# Designing a minibinder against a DUF503 domain-containing protein

The target is a bacterial DUF503 domain-containing protein, and the sequence used here may be a single domain of it.

Target sequence: MKVGLLRVALHVPASGSLKHKRRYLQSLKQRIRGKFNVSVAEVGSQDLWQRIDLGVAMVGGDAAYIDQVFTEVVKVIGRQADVDVLEEAREFL

The site lies mostly on the target's β-strands, with neighbouring loops and one helix residue at its border. The binder is a 77-residue minibinder that meets it with both strands and a helix.

Starting binder sequence: SQSIELSEGFRIDVGPDHVRVTVGDSSITARVTSDNRFVATTDHDLHSQPAPSDAETDEAAAPRKFLRRLRRRLRRR

This is the structural model for those sequences.
């Protein structure tokens, strides 16, 4: 049994409001949940309009497979044209 | 069961037959089933799928083994 943790910090330069950020975040979470058997949520910066701290967790038998899934998750995030990835960190337990 | 706070926004709860990882307001739970298989389920439950497991592996001890490994790793930090 292995646990993978992924943290991604995003800058959302097109957002002018917290409400717009929240709608974008909900859409992103739904896309990730629809493709991967992972838990995903905002883990910080909930009050910042142009920053999202996204947390992702996965449980499986193989850390290399979890790492491949996290790479695909990051690709899904990176397809957003007006969103920049500021930080990315992975931990396997 | 034991609850272990990790970095900001991550928590792990380990019971006798499960491991649950909480990420903000969301979670994923890996549970040993009655046939010694390992199933991972999210709290949104759109995609429930078996975690990789074999019938030849004693998955009943997987949560306890994970907890021991996790505690050893945290002592190094």
């Amino acid at each position: 049994m292995k646990v993978g943790l992924l943290r991604v910090a995003l800058h959302v330069p097109a957002s002018g409001s917290l409400k717009h950020k929240r709608r974008y975040l909900q859409s992103l979470k739904q896309r990730i949940r629809g493709k991967f058997n992972v838990s995903v949520a905002e883990v910080g910066s909930q009050d910042l309009w142009q920053r999202i701290d996204l947390g992702v967790a996965m449980v499986g038998g193989d850390a290399a497979y979890i790492d491949q899934v996290f790479t695909e998750v990051v690709k899904v995030i990176g397809r957003q044209a007006d969103v920049d990835v500021l930080e990315e960190a992975r931990e396997f337990l | 069961s034991q609850s272990i706070e990790l970095s900001e926004g991550f928590r792990i709860d380990v019971g006798p037959d499960h491991v649950r990882v909480t990420v903000g307001d969301s979670s994923i739970t890996a549970r040993v089933t009655s046939d010694n298989r390992f199933v991972a389920t999210t709290d949104h439950d759109l995609h429930s799928q078996p975690a990789p497991s074999d019938a030849e592996t004693d998955e009943a001890a997987a949560p306890r083994k994970f907890l021991r490994r996790l505690r050893r790793r945290l002592r190094r930090r």

Target Met1, Val3, Leu5, Ala57, Val59 and Leu93 form a largely nonpolar surface, while the target's stretch from Asn37 to Ser39 offers an edge for hydrogen bonding. All structures and binding changes described here come from computation, with no laboratory measurement. Every mutation is in the binder, and each mutant is built on and compared with the current lead, which at first is the starting design.

## The surface around target Met1 and Leu93

The first mutant has phenylalanine in place of Val32 and tyrosine in place of Phe38, and it is predicted to strengthen binding. On strand 4, Phe32 reaches target Met1, where valine has no lasting contact. On strand 5, Tyr38 keeps the old ring's contacts with target Met1 and Gly60, adds target Val59, and hydrogen-bonds to the backbone of target Gly61. Both the larger side chain and the new hydroxyl plausibly help, though their shares are unknown. This mutant becomes the current lead.

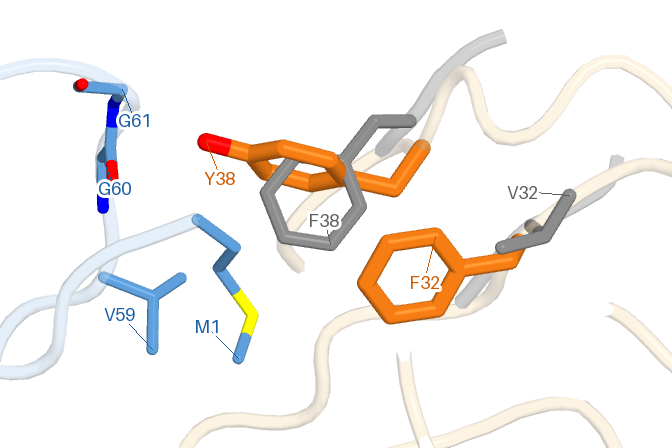
Tyrosine in place of Phe38 and phenylalanine in place of Val32, with old side chains gray, new ones orange, and target Met1, Val59, Gly60 and Gly61 blue. In every panel, a dashed line is a polar contact in that particular model; only those that persist from model to model count as bonds in the text.

Serine in place of Leu6, with isoleucine in place of Ala40, is expected to reduce affinity. Leu6, on strand 1, rests against target Leu93, which the small polar serine only grazes. On strand 5, Ile40 loses alanine's backbone hydrogen bond to target Asn37 and gains little packing in return. Either loss could be responsible.

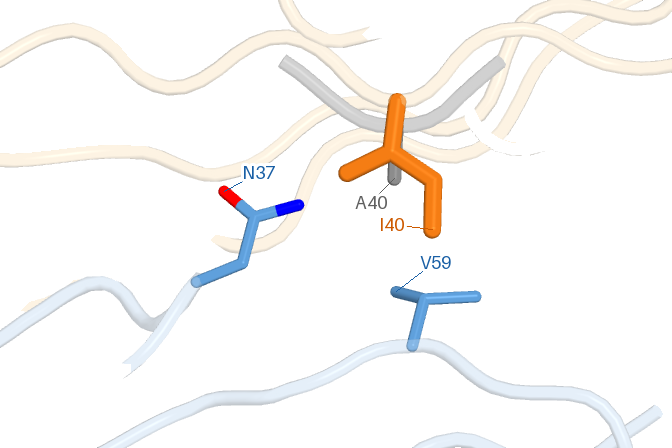
Isoleucine in place of Ala40, beside target Asn37 and Val59.

With leucine in place of Phe32 and lysine in place of Arg73, the design is expected to be a weaker binder. Leu32 does not hold the contact with target Met1, and Tyr38 loses its bond to target Gly61. In the helix, Lys73 behaves like arginine, bonding to the backbone of target Phe92 and lying against target Leu93. The contacts therefore suggest a problem near position 32, without proving it.

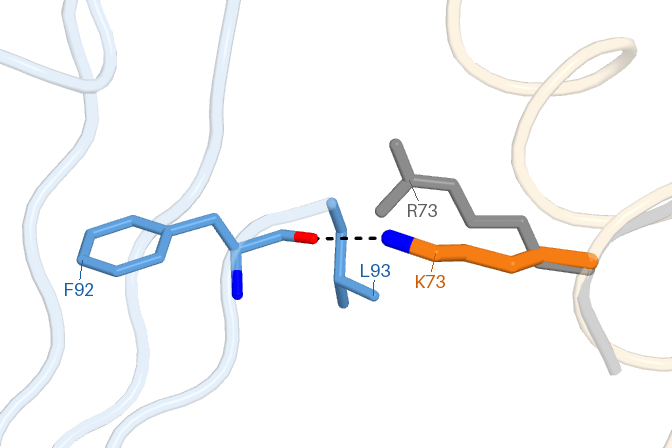
Lysine in place of Arg73, beside target Phe92 and Leu93.

Pairing arginine in place of Thr33 with lysine in place of Arg73 leaves predicted binding about the same. Binder position 33, on strand 4, makes no sustained contact with either side chain. Lysine again preserves the contacts with target Phe92 and Leu93, as suits an exchange between long, positively charged residues.

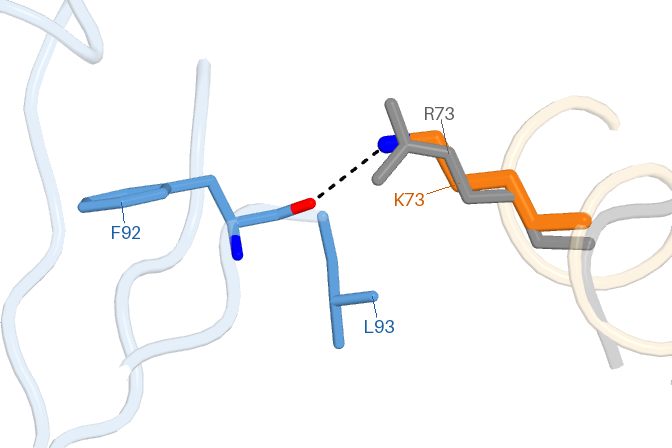
Target Phe92 and Leu93, with lysine in place of the binder's Arg73.

The helix mutant with leucine in place of Phe66 and valine in place of Arg73 is expected to have much the same affinity. Leu66 keeps target Val3 but gives up target Met1 and Leu93, and the short Val73 loses the bond to target Phe92. These helix contacts may be dispensable, or new packing elsewhere, such as Leu6 against target Leu5, may compensate.

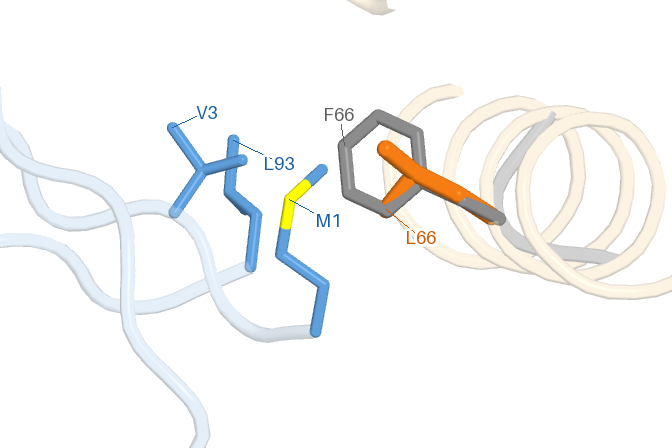
Leucine in place of Phe66, with target Met1, Val3 and Leu93.

## The edge around target Ser39 and Arg33

Proline in place of Ser26 and asparagine in place of Ile28 are together predicted to weaken binding greatly. In the current lead, these strand 4 residues hold target Ser39, Ser26 through hydrogen bonds and Ile28 through packing that extends to target Ala57. The mutant loses all of this, along with the backbone bond from Ser27 to target Ser39, and the binder shifts on the target. Proline lacks a backbone NH and asparagine is polar, so either could unsettle this strand.

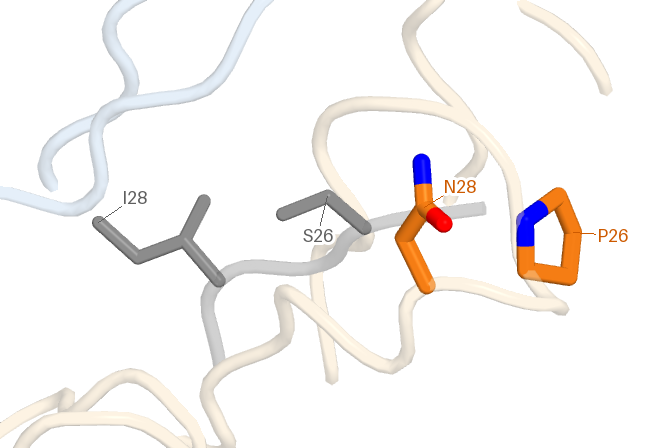
Asparagine in place of Ile28 and proline in place of Ser26, with the old binder laid onto the new pose and no target residue near enough to draw.

Asparagine in place of His44, combined with lysine in place of Arg73, makes little difference to expected affinity. The loop residue Asn44 stays against target Arg33 and adds a hydrogen bond to it, while Lys73 keeps arginine's contacts. The new bond may be worth little because water competes for such polar groups.

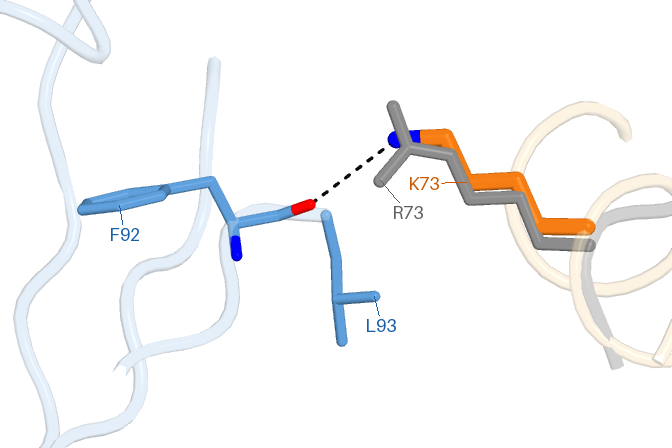
Lysine in place of Arg73, shown against target Phe92 and Leu93.

## The nonpolar face and its borders

A mutant carrying methionine in place of Glu8, methionine in place of Phe32 and leucine in place of Tyr38 is predicted to bind more weakly. In its loop, Met8 keeps the backbone bond to target Arg7 and adds packing there. However, Met32 loses target Met1, and Leu38 loses target Val59 and the bond to target Gly61. Nonpolar character alone may not be enough to replace the aromatic pair.

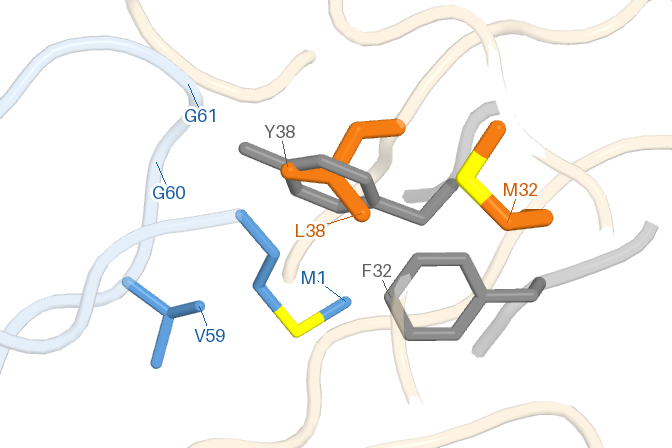
Leucine in place of Tyr38 and methionine in place of Phe32, near target Met1, Val59, Gly60 and Gly61.

Leucine in place of Ala40 and lysine in place of Leu70 are expected to reduce affinity sharply. In the current lead, the Ala40 backbone bonds to target Asn37, and Leu70 in the helix lies against target Leu93. The mutant cannot be placed reliably on the target, so its contacts are unknown. A charge facing a nonpolar patch and extra bulk on strand 5 are both possible causes.

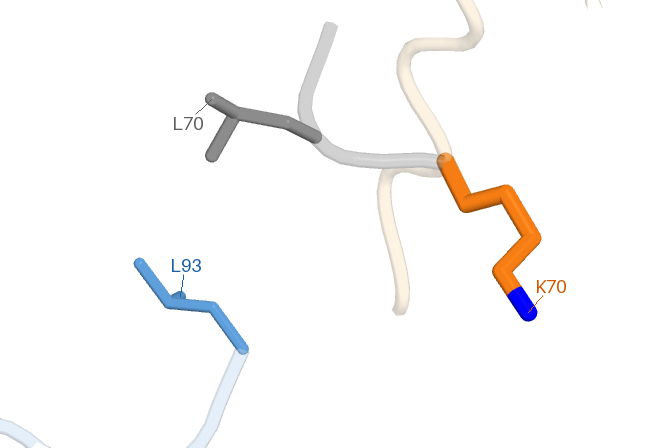
Lysine in place of Leu70 beside target Leu93, with the mutant laid onto the current lead's pose.

Aspartate in place of Leu6, lysine in place of Ala40 and glutamine in place of Arg77 give what is expected to be a much weaker binder. Asp6 loses the packing against target Leu93, and the neutral Gln77 at the binder's C-terminus cannot keep the salt bridge to target Glu91. Lys40 trades the bond to target Asn37 for one to the backbone of target Val59, which apparently does not offset the losses.

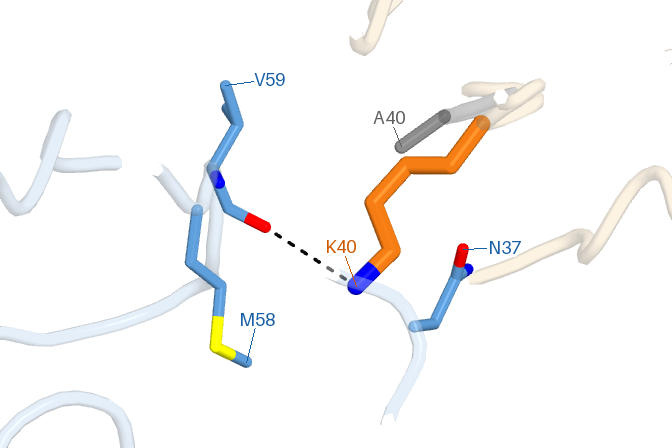
Lysine in place of Ala40, with target Asn37, Met58 and Val59.

With leucine in place of Ile12, histidine in place of Tyr38 and glutamate in place of His44, predicted binding is far weaker. Ile12, on strand 2, only brushes target Val3 and Leu93, and leucine loses even that. His38 keeps target Met1 and Gly60 but not target Val59 or the bond to target Gly61. Glu44 forms a salt bridge with target Arg33, so a new charge pair does not guarantee an overall gain.

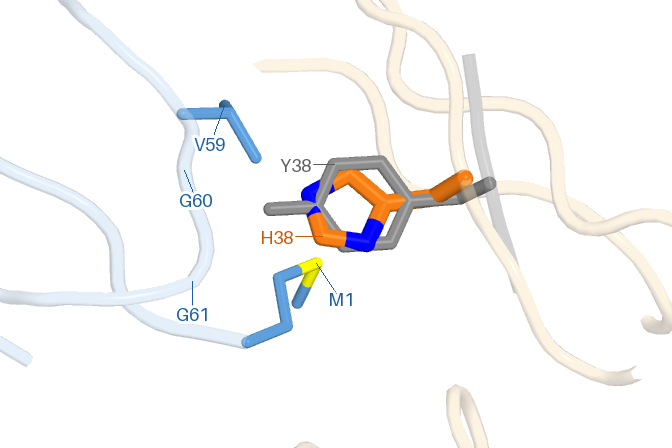
Histidine in place of Tyr38, with target Met1, Val59, Gly60 and Gly61.

Combining asparagine in place of Leu6, phenylalanine in place of Tyr38 and methionine in place of Arg77 is predicted to weaken binding severely. Phe38 packs as tyrosine does but has no hydroxyl to offer target Gly61. Asn6 gives up target Leu93, Met77 gives up target Glu91, and Ser26 stops bonding to target Ser39. With losses spread so widely, the value of the hydroxyl cannot be separated out.

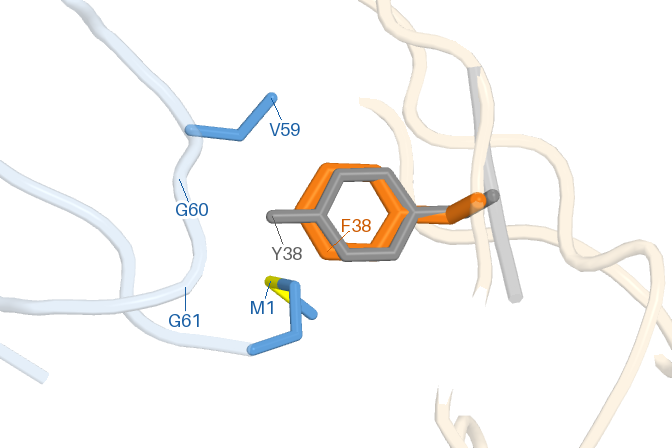
Phenylalanine in place of Tyr38, with target Met1, Val59, Gly60 and Gly61.

Proline in place of Ser26, this time with lysine in place of Arg73, is expected to reduce affinity. Pro26 keeps a backbone bond to target Ser39 and touches target Ala41, but serine's side-chain bond is gone. Lys73 here loses the bond to target Phe92 and sits near the like-charged target Lys2. The predicted loss is smaller than when proline accompanies Asn28, which suggests that Ile28 helps hold this edge.

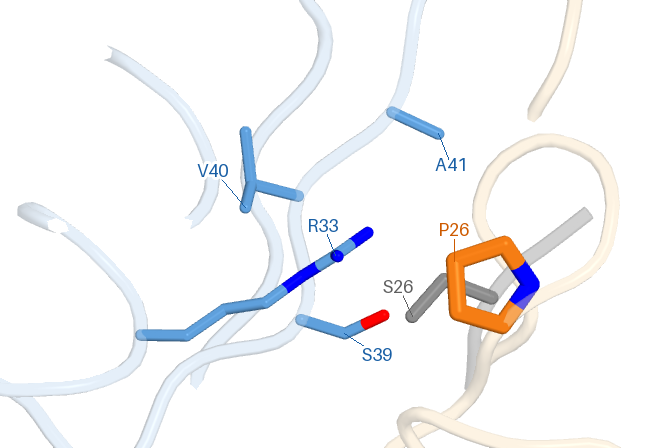
Proline in place of Ser26, with target Arg33, Ser39, Val40 and Ala41.

The mutant with methionine in place of Leu6 and glutamine in place of Tyr38 is expected to be a far weaker binder. Met6 only skims target Leu93. Gln38 makes slight contact with target Met1 and Gly60 and loses the bond to target Gly61. Flexible side chains seem to fill these positions poorly, even when one is nonpolar.

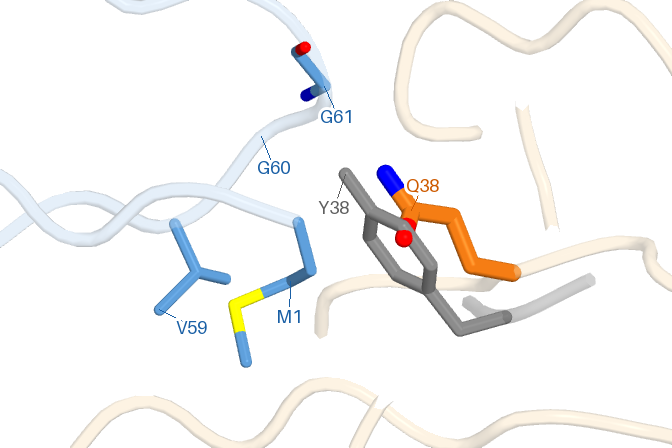
Glutamine in place of Tyr38, with target Met1, Val59, Gly60 and Gly61.

## The binder's strands and the periphery

Isoleucine in place of Leu6, valine in place of Ala40 and asparagine in place of Thr42 are together expected to enhance affinity. Ile6 keeps target Leu93 and also reaches target Leu5. On strand 5, Asn42 replaces threonine's packing against target Val38 with a hydrogen bond to that residue's backbone. The binder's Val40 loses the backbone bond to target Asn37, and Ser26 loses its backbone bond to target Ser39, so neither bond appears essential. Wider packing and the new bond may outweigh those losses, though no single mutation can take the credit. All three mutations are carried forward in the current lead.

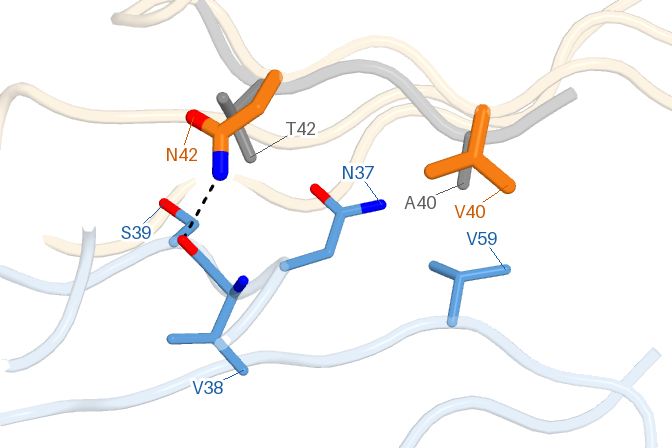
Asparagine in place of Thr42 and valine in place of Ala40, with target Asn37, Val38, Ser39 and Val59.

Isoleucine in place of Phe10 and serine in place of Arg37 leave expected affinity essentially unchanged. On strand 2, Ile10 keeps target Leu5 and exchanges target Val43 and Gly55 for target Arg7, which suggests that a ring is optional here. Binder position 37, on strand 5, has no lasting contact before or after.

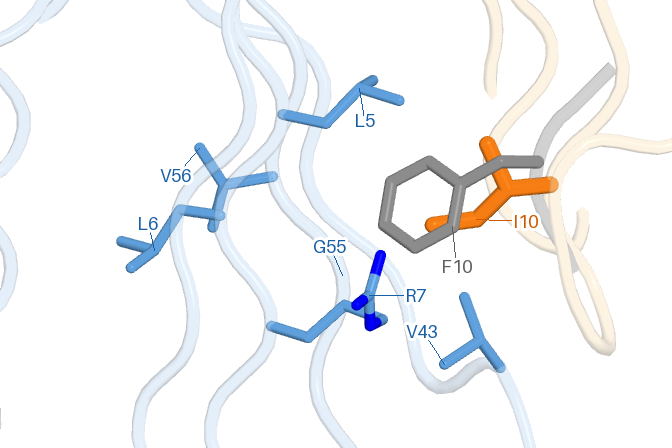
Isoleucine in place of Phe10, with target residues including Leu5, Arg7, Val43 and Gly55.

Lysine in place of Val21, proline in place of Asn42 and isoleucine in place of Leu70 are predicted to weaken binding greatly. In the current lead, Val21 on strand 3 sits against target Val3 and Ala57, Asn42 bonds to target Val38, and Leu70 meets target Leu93. No dependable bound arrangement emerges for the mutant. A buried charge or a strand disrupted by proline could explain this, but there are no contacts to confirm either.

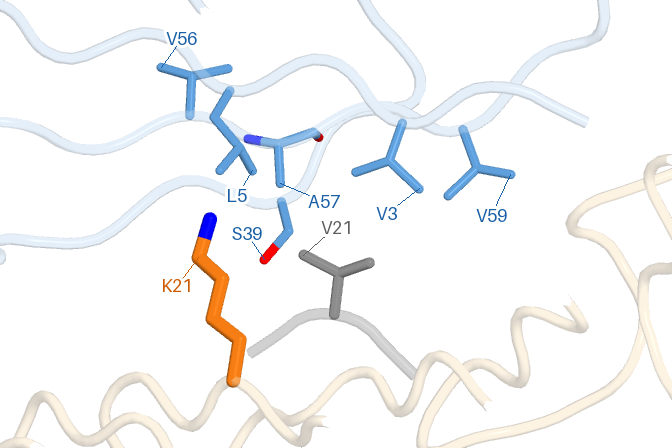
Lysine in place of Val21 near target Val3, Leu5, Ala57 and Val59, with the mutant laid onto the current lead's pose.

Aspartate in place of Tyr38, with asparagine in place of Arg77, is expected to reduce affinity steeply. Neither new residue keeps hold of the target, so the packing against target Met1, the bond to target Gly61 and the salt bridge with target Glu91 all disappear. A short, charged side chain is probably a poor substitute for the ring, and the lost charge pair may add to the cost.

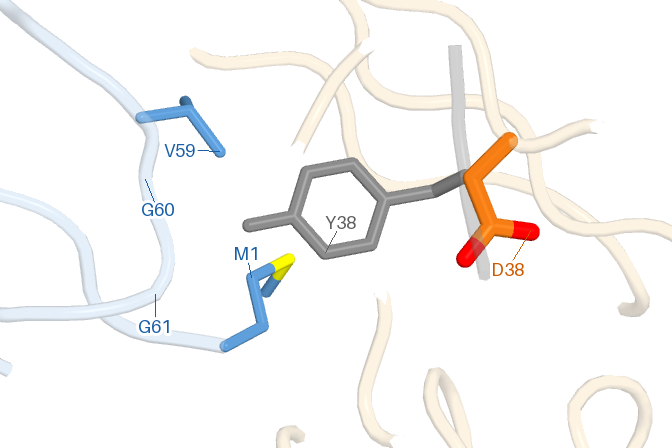
Aspartate in place of Tyr38, with target Met1, Val59, Gly60 and Gly61.

With arginine in place of Thr33, serine in place of Asp54 and glutamine in place of Arg64, predicted binding stays level. These positions lie on strand 4, a loop and the helix respectively. None engages the target steadily in either design, which probably explains the tolerance.

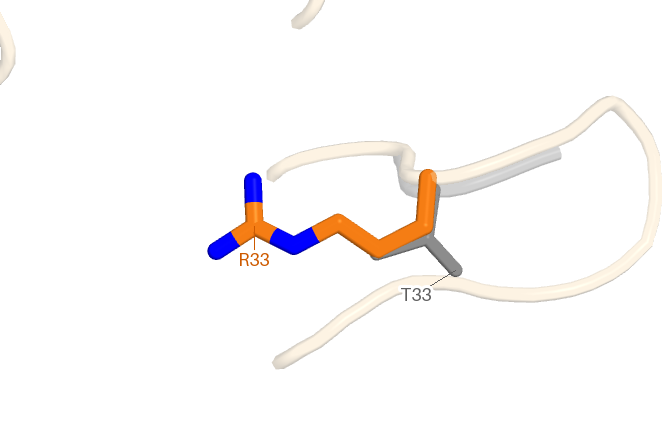
Arginine in place of Thr33, with no target residue near enough to draw.

## The interface as a whole

The best design has isoleucine in place of Leu6, phenylalanine in place of Val32, tyrosine in place of Phe38, valine in place of Ala40 and asparagine in place of Thr42. It is expected to be a much stronger binder than the starting design, and its interface is modelled with confidence.

Final binder sequence: SQSIEISEGFRIDVGPDHVRVTVGDSSITARFTSDNRYVVTNDHDLHSQPAPSDAETDEAAAPRKFLRRLRRRLRRR

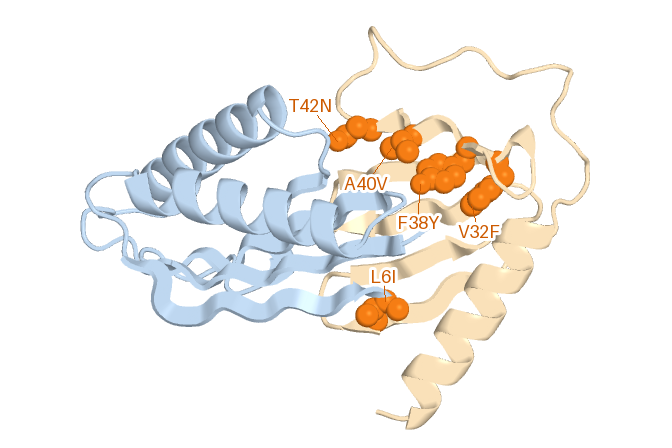
The whole final complex, with the target pale blue, the binder pale orange and the side chains that differ from the start as orange spheres.

The predictions favor close nonpolar packing across the target's strands, bordered by hydrogen bonds to its backbone. Because every mutant combines mutations, the preferences at single positions are inferences. The favored arrangement puts the aromatic Phe32 and Tyr38 against target Met1, with tyrosine bonding to target Gly61, and a branched nonpolar residue at binder position 6 against target Leu5 and Leu93. It keeps Val21, Ile28 and Leu70 nonpolar and a small residue, alanine or valine, at binder position 40. Around the border, it pairs Ser26 with target Ser39, Asn42 with the backbone of target Val38, and Arg77 with target Glu91.

The predictions disfavor designs with polar or charged residues at binder positions 6, 21, 28 or 70, prolines in the contacting strands, larger side chains at position 40, or replacements for Tyr38 or Arg77. Binder positions 10, 44, 66 and 73 tolerate some change, as do the non-contacting positions tried, but those neutral mutants offer no predicted gain.